The target is the phosphatidylglycerol/phosphatidylinositol transfer protein from Rhizopus: MQLKSLLASAFCFVAFLLTVEGRMTFWSSRYFNALGESNVEYLDCGVGDEPFQLESIKVLPEYVKPGENVTVIVKGIATEKIEDGAYADVTVKVGLVKLLHKQFDICEELKNNRDNVNIQCPIEKGPIEIKATAALPKEIPRAKFVVAARAFTENNDDLACVNLSVDFRPKRPKLRSIWSNN

We start from this 73-residue minibinder: SSSSSSSSFFFVFFFYALVKKILKAYKKKGKINGLSEEDIEKIIRKKAKDKNMEIDEDGVEFFKKYFLERLNQ

Predicted complex (target, then binder):
Amino acid sequence: MQLKSLLASAFCFVAFLLTVEGRMTFWSSRYFNALGESNVEYLDCGVGDEPFQLESIKVLPEYVKPGENVTVIVKGIATEKIEDGAYADVTVKVGLVKLLHKQFDICEELKNNRDNVNIQCPIEKGPIEIKATAALPKEIPRAKFVVAARAFTENNDDLACVNLSVDFRPKRPKLRSIWSNN
Amino acid sequence: SSSSSSSSFFFVFFFYALVKKILKAYKKKGKINGLSEEDIEKIIRKKAKDKNMEIDEDGVEFFKKYFLERLNQ
């Protein structure tokens, strides 16, 4: 009984094609928050000449909850082939506190997660859509986690840089009591 | 679902869940009262090492705090 993801929602995103040059990836995340409730934000921290040109990160559902399935869709453009040996340094923080760091072999991670991802190395030049699904554990600390990821080619050149946050802190009550004409 | 897969972006959540499962098993066997804070810390460090994760003192204290709060509820 597992996997019943919202595959139908993938094509509904097509209507959101407001092609704005420049800061599209940052604006997409911010505007998504303004149009609907989301506890996920991302920032492209690349300098712009990396072989992987990030276009967007979409997380479904937009409000991520512990114990639920999450689908992450990463769109971008590879300006060169991405080969075996590419890796990512991933650091997780809460506030200024570094919790964990792990280096991942990208192609090995894609291979080990073949049932939950739609792509394998080598990743050919051109448009890329990476779709990955995970079932989150129910017990997650109620904190805002920042995941800082830096990817490198097999030659140790920059490949991509992404910061992504997921906020599991309790929501504050809405300010309905300001109208206390009880 | 137990897959051999673990999401690279979400590895921290699976790490937390793993260590909590181990500590809950100790509690069920009546051994949690015999586990000092140092023993909990050793489990945190061992499981991070088993998963090829680096964890420093601030990270250990963060997880230890959350485990103590959950185990004492």
């Amino acid at each position: 009984m597992q996997l019943k993801s919202l595959l139908a929602s993938a094509f509904c995103f097509v209507a959101f094609l407001l092609t704005v040059e420049g800061r599209m990836t940052f604006w997409s995340s911010r505007y998504f928050n303004a149009l609907g409730e989301s506890n996920v934000e991302y920032l492209d921290c690349g300098v712009g000449d990396e072989p992987f040109q990030l276009e967007s990160i979409k997380v479904l559902p937009e409000y991520v909850k512990p114990g639920e399935n999450v689908t992450v869709i990463v769109k971008g453009i590879a300006t060169e082939k991405i080969e075996d040996g590419a890796y990512a340094d991933v650091t997780v923080k809460v506030g200024l506190v570094k919790l964990l760091h792990k280096q991942f072999d990208i192609c090995e991670e894609l291979k080990n997660n073949r049932d939950n991802v739609n792509i394998q190395c080598p990743i050919e030049k051109g448009p890329i859509e990476i779709k990955a699904t995970a079932a989150l554990p129910k017990e997650i600390p109620r904190a805002k986690f920042v995941v800082a990821a830096r990817a490198f080619t097999e030659n140790n050149d920059d490949l991509a840089c992404v910061n992504l946050s997921v906020d599991f802190r309790p929501k504050r009550p809405k300010l309905r009591s300001i109208w206390s004409n009880n | 679902s137990s897959s051999s897969s673990s999401s690279s972006f979400f590895f921290v959540f699976f790490f937390y869940a793993l260590v909590k499962k181990i500590l809950k098993a100790y509690k069920k066997k009546g051994k949690i009262n015999g586990l000092s804070e140092e023993d909990i810390e050793k489990i945190i460090r061992k499981k991070a090492k088993d998963k090829n994760m680096e964890i420093d003192e601030d990270g250990v204290e963060f997880f230890k705090k959350y485990f103590l709060e959950r185990l004492n509820q």

The site is largely hydrophobic. The target's strands contribute V70, V72, V90, V92, V94, the stretch from V97 to K102, F104, L136 and F145, while its loops add P137, E139, I140, P141 and F168. The binder lays its phenylalanine-rich first helix across this surface, flanked by its third helix and the preceding loop.

Every structure and outcome here is computed, by rating modelled interfaces, and none is measured. Each design adds mutations to the best binder so far, the parent sequence.

## Positions 10 and 70

We begin with F10->R and R70->E. The binder's F10 rests on target V70, V72 and L136, while its R70 has no steady partner.

The predicted effect is strongly negative, and no reliable pose emerges. A charge among greasy side chains is the likely problem, though the two mutations are not separated.

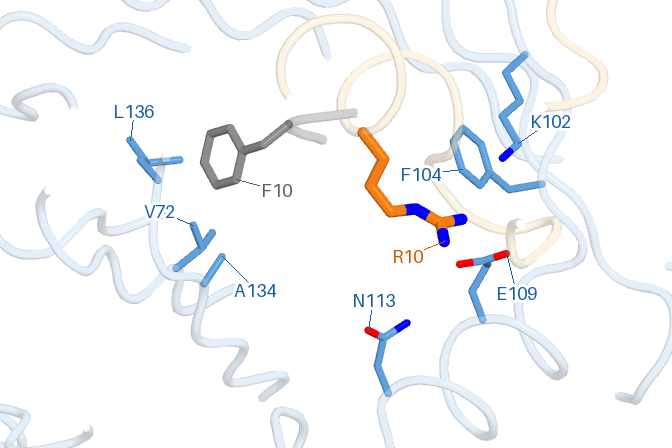
F10->R laid onto the parent's pose near target V72 and L136, with the old side chain gray, the new one orange and target residues blue. In every panel, a dashed line is a polar contact in that particular model; the text goes by what most predictions agree on, which may be fewer bonds.

## Positions 3 and 16

Next come S3->N and Y16->I. S3 grazes target N116, and Y16 lies against target E139, I140 and P141.

Computed binding goes up, and this becomes the parent sequence. N3 brushes target N112 and N113, and I16 keeps only P141. Binder F14 gains target A135, and the salt bridge from binder K24 to target E139 gives way to one from R70. Perhaps the smaller side chain lets the helix settle, but the contacts offer no clear explanation.

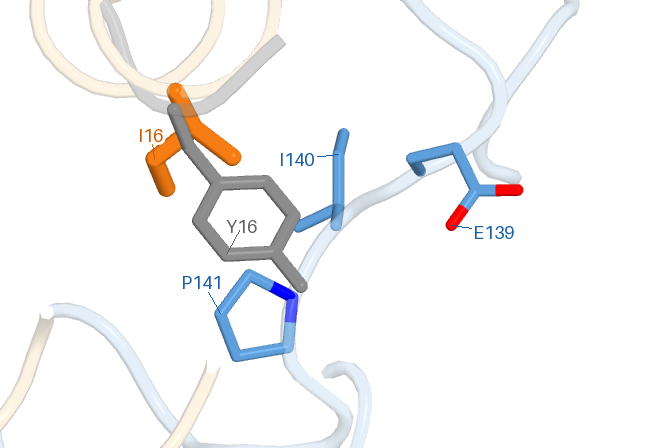
Y16->I beside target E139, I140 and P141.

## Positions 52 and 63

Now take N52->K and F63->I. N52 skims target H101 and K102, and F63 sits on target L99 and L100.

This ranks far worse. The pose moves, I63 finds no steady partner, and binder K51 loses its backbone hydrogen bond to target K102. Isoleucine may fit poorly here, and the new lysine may be repelled by K102.

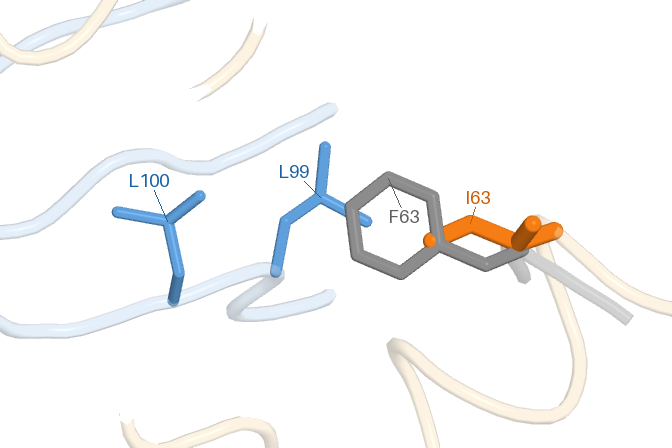
F63->I near target L99 and L100.

## Positions 8, 13, 20 and 63

This design combines S8->A, F13->A, K20->N and F63->Y. On the target, S8 touches F104, K20 touches E139, F63 covers L99 and L100, and F13 nestles among P137, I140, F145 and F168.

It is predicted to be very damaging, with no dependable pose. Emptying the space that F13 fills is a plausible cause.

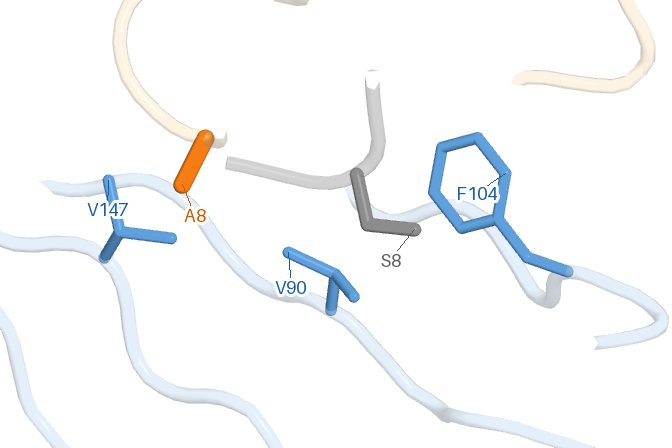
S8->A laid onto the parent's pose, near target V90, F104 and V147.

## Positions 20, 53, 62 and 70

Consider K20->Y, M53->I, F62->W and R70->L. K20 and R70 meet target E139, M53 lies on target L100 and K102, and F62 on target V94, L99 and P141.

The result is superior by the score, so we carry all four forward. Y20 and I53 keep their predecessors' partners, and L70 gives up the salt bridge. W62 extends to target V97 and F145. Its larger ring probably covers more hydrophobic surface, though the credit belongs to the set.

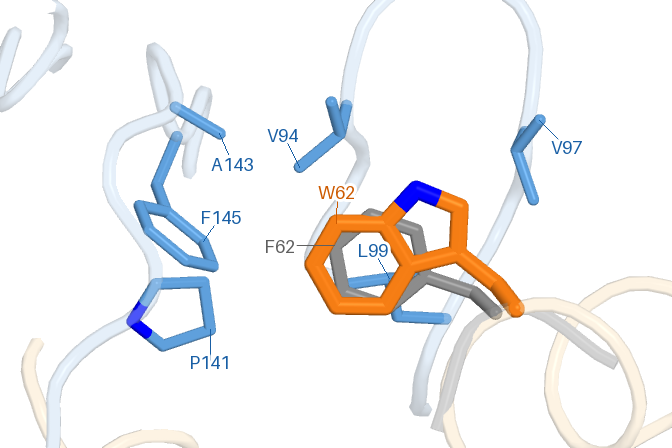
F62->W among target V94, V97, L99, P141 and F145.

## Positions 12, 14, 16 and 62

Here we have V12->W, F14->L, I16->N and W62->F. On the target, V12 contacts V92, L100 and F145, F14 contacts A135 and P137, and I16 contacts P141. W62 spans the patch we just saw.

Computed binding falls sharply, and the pose is uncertain. Tryptophan may overcrowd position 12, and asparagine is a polar neighbour for a proline ring.

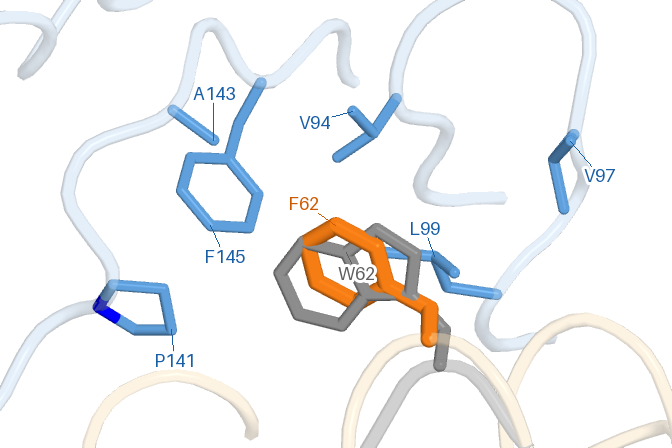
W62->F with target V94, V97, L99, P141 and F145.

## Positions 55 and 63

The mutations are I55->L and F63->V. Both old residues lean on target L100, and F63 also on L99.

This ranks worse. L55 only grazes those leucines, V63 makes no lasting contact, and binder W62 trades target F145 for A143. Looser packing around the leucines may explain it.

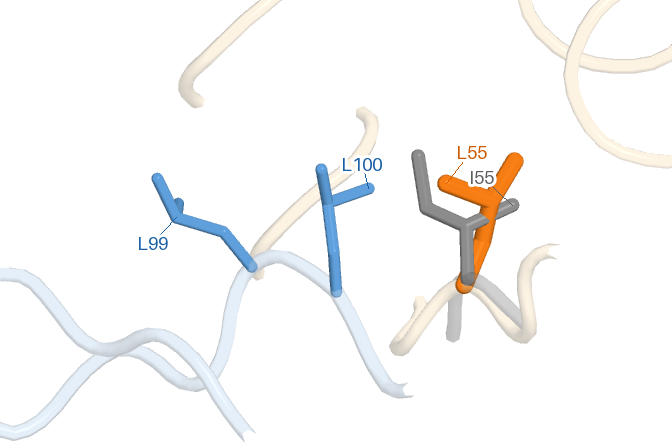
I55->L beside target L99 and L100.

## Positions 14 and 59

We turn to F14->H and G59->T. F14 covers target A135 and P137, while G59 lightly touches target V97, K98 and L99.

The predicted effect is strongly negative. T59 hydrogen-bonds to the backbone of target K98 and L99, but H14 hardly reaches its partners, and binder I55 and W62 both lose packing. A side chain at 59 may wedge the surfaces apart.

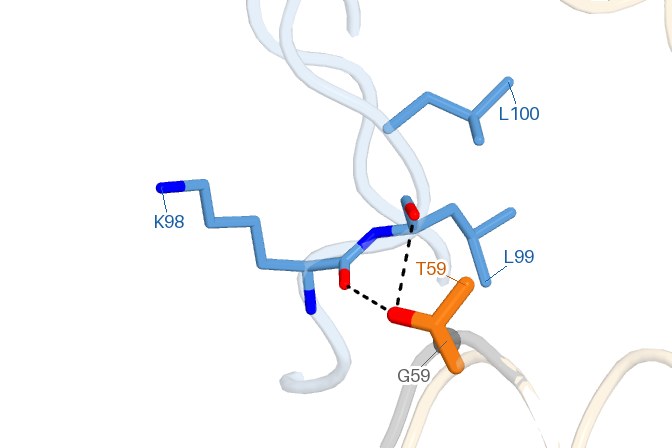
G59->T against target K98, L99 and L100.

## Positions 1, 12, 62 and 66

Now for S1->G, V12->A, W62->F and Y66->W. S1 has no steady partner, V12 touches target V92, L100 and F145, W62 spans its hydrophobic patch, and Y66 meets target P141.

The set is predicted to be tolerated, and the parent stays. A12 retains only target V92, and F62 lets go of V97 and F145. W66, however, spreads over target E139, I140 and P141 and hydrogen-bonds to the E139 backbone, perhaps offsetting those losses.

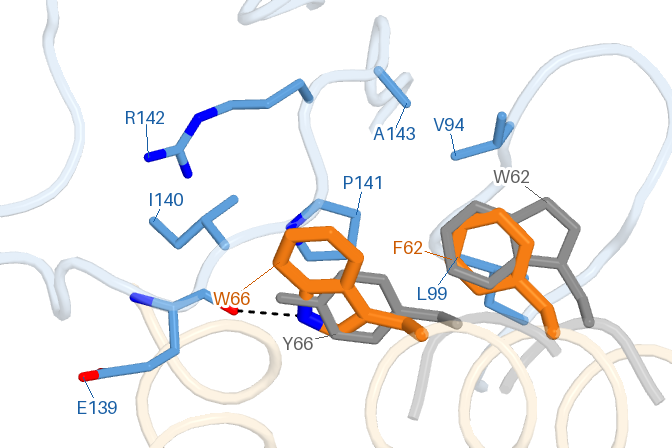
W62->F and Y66->W with target V94, L99, E139, I140 and P141.

## Positions 10 and 13

What about F10->A with F13->T? F10 rests on target V70, V72 and L136, and F13 among target P137, I140, F145 and F168.

Computed binding drops steeply. The binder shifts, A10 merely brushes target A134, and T13 touches L136, P137 and I140 but misses both phenylalanines. Small side chains probably leave this region underfilled.

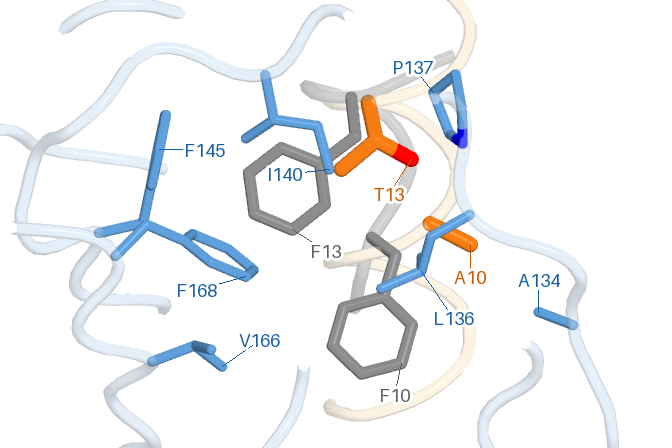
F10->A and F13->T near target L136, P137, I140, F145 and F168.

## Positions 52 and 63 again

This time the pair is N52->D and F63->Y. N52 grazes target K102, and F63 lies on target L99 and L100.

The design ranks about level with the parent, which we keep. D52 stays peripheral. Y63 holds target L99 and hydrogen-bonds to its backbone, possibly compensating for packing lost by binder F11 and F15.

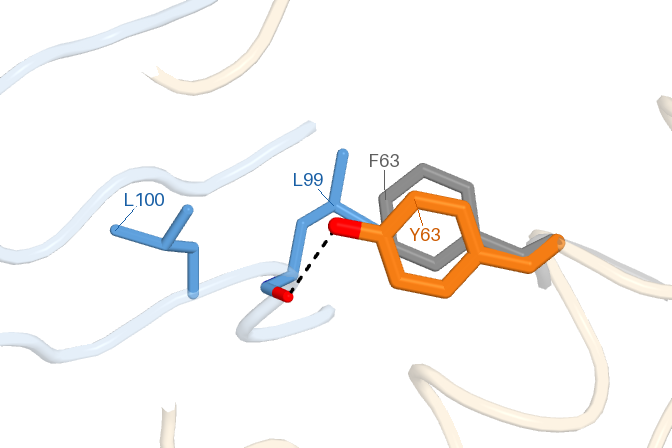
F63->Y beside target L99 and L100.

## Positions 15, 20, 59 and 63

Next are F15->L, Y20->R, G59->R and F63->W. On the target, F15 touches L100, Y20 touches E139, G59 skims V97 to L99, and F63 covers L99 and L100.

This is far inferior by the score and yields no trustworthy pose. Arginine and tryptophan may be too bulky against that target strand.

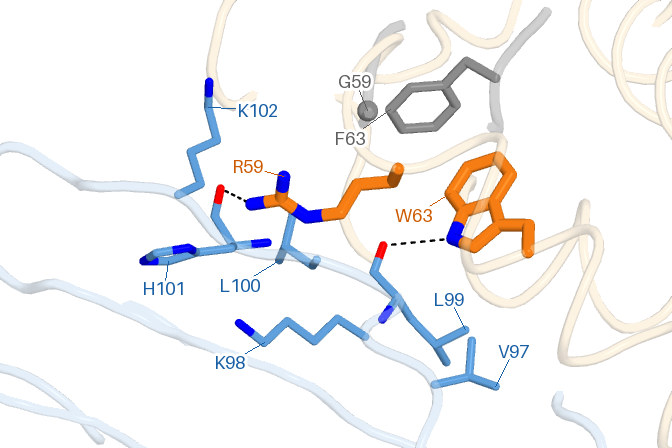
G59->R and F63->W along target V97 to K102.

## Positions 6 and 56

Take S6->H and D56->S. S6 has no steady partner, and D56 just reaches target K98.

Computed binding is essentially unchanged, so neither is kept. H6 brushes target N113 and A134, and S56 hydrogen-bonds to the backbone of target K98 and L99. Such bonds at the rim may do little more than replace bonds to water.

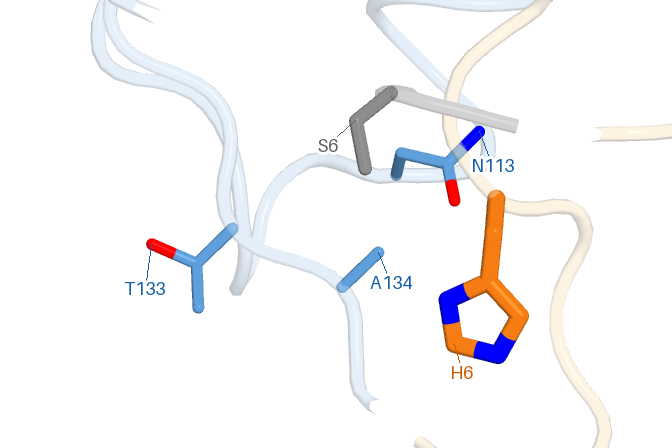
S6->H near target N113 and A134, with the parent laid onto the new pose.

## Positions 10, 11, 14 and 63

Here the mutations are F10->L, F11->Y, F14->Y and F63->L. F11 lies among target V90, V92, L100, K102 and F104. As before, F10 meets target V70, V72 and L136, F14 meets A135 and P137, and F63 meets L99 and L100.

They are predicted to be tolerated, and the parent stands. In a shifted pose, L10 keeps only target L136 and L63 loses contact. Y11 preserves its packing and hydrogen-bonds to the target backbone, as Y14 does at A135. The tyrosines may make up for the smaller leucines.

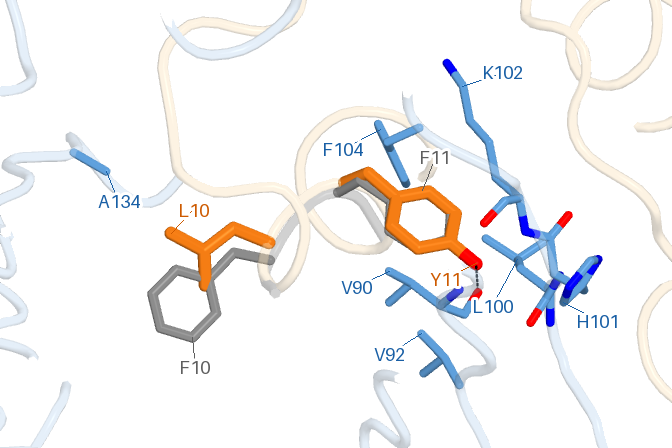
F11->Y and F10->L with target V90, V92, L100, K102 and F104.

## Positions 15 and 55

Now we pair F15->V with I55->Y. Both old residues press on target L100.

The design ranks far worse. V15 loses contact, and Y55 only skims target L99 and L100. Valine is probably too short and tyrosine the wrong shape, leaving L100 poorly covered.

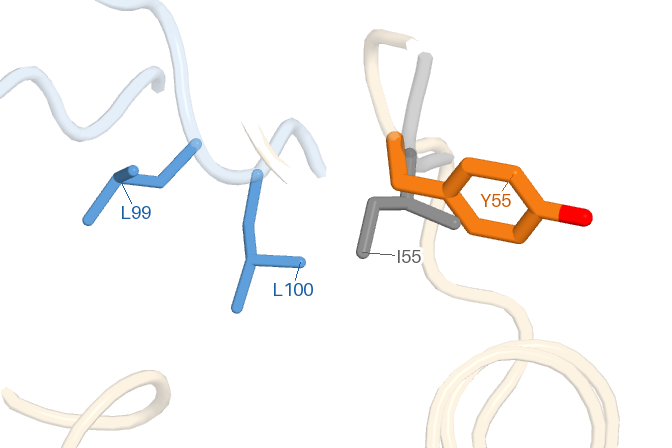
I55->Y near target L99 and L100.

## Positions 3, 8, 20 and 63

Consider N3->P, S8->R, Y20->F and F63->I. On the target, N3 grazes N113, S8 touches F104, Y20 touches E139, and F63 covers L99 and L100.

The predicted effect is strongly negative. The pose moves, and although F20 adds target P141, neither R8 nor I63 has a steady partner. Binder I55 and W62 also lose packing. A long, charged residue at 8 may displace the helix, though F63->I is again a suspect.

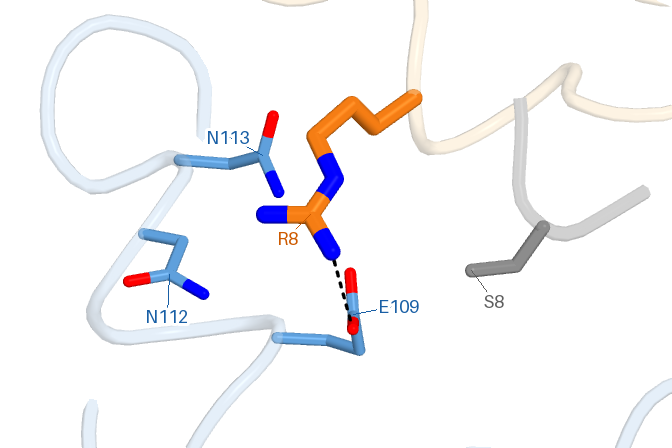
S8->R near target E109, N112 and N113, with the parent laid onto the new pose.

## What this target wants

The best design carries S3->N, Y16->I, K20->Y, M53->I, F62->W and R70->L. It ranks far better than the start and has a confidently modelled interface: SSNSSSSSFFFVFFFIALVYKILKAYKKKGKINGLSEEDIEKIIRKKAKDKNIEIDEDGVEWFKKYFLELLNQ

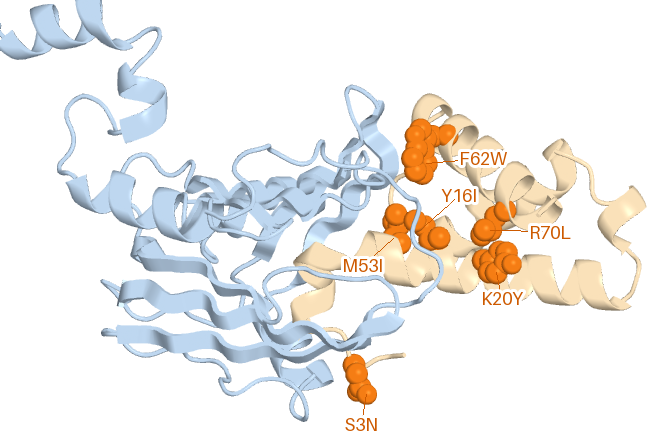
The whole final complex, with the target pale blue, the binder pale orange and the changed side chains as orange spheres.

Mutations always come in groups here, so lessons about single positions are inferences. The predictions favor a hydrophobic first helix, with binder F10 on target V70, V72 and L136, F11 among V90, V92 and F104, and F13 against I140, F145 and F168. They favor aromatic rings at binder 11 and 14, where tyrosine is tolerated, and a small residue at 12. Leucine at 10 is tolerated alongside those tyrosines.

Around target L99 and L100, they favor binder F15, I53, I55 and F63, with glycine leaving room at 59. Tyrosine or leucine at 63 can be tolerated. Tryptophan at 62 reaches across target V94, V97 and F145, though phenylalanine can serve in a design with W66.

The predictions argue against charge or a tiny side chain at binder 10, shrinking 13 or 15, enlarging 8 or 59, replacing I55, and valine or isoleucine at 63. Above all, they favor close hydrophobic packing, since added hydrogen bonds never lift a design above its parent here.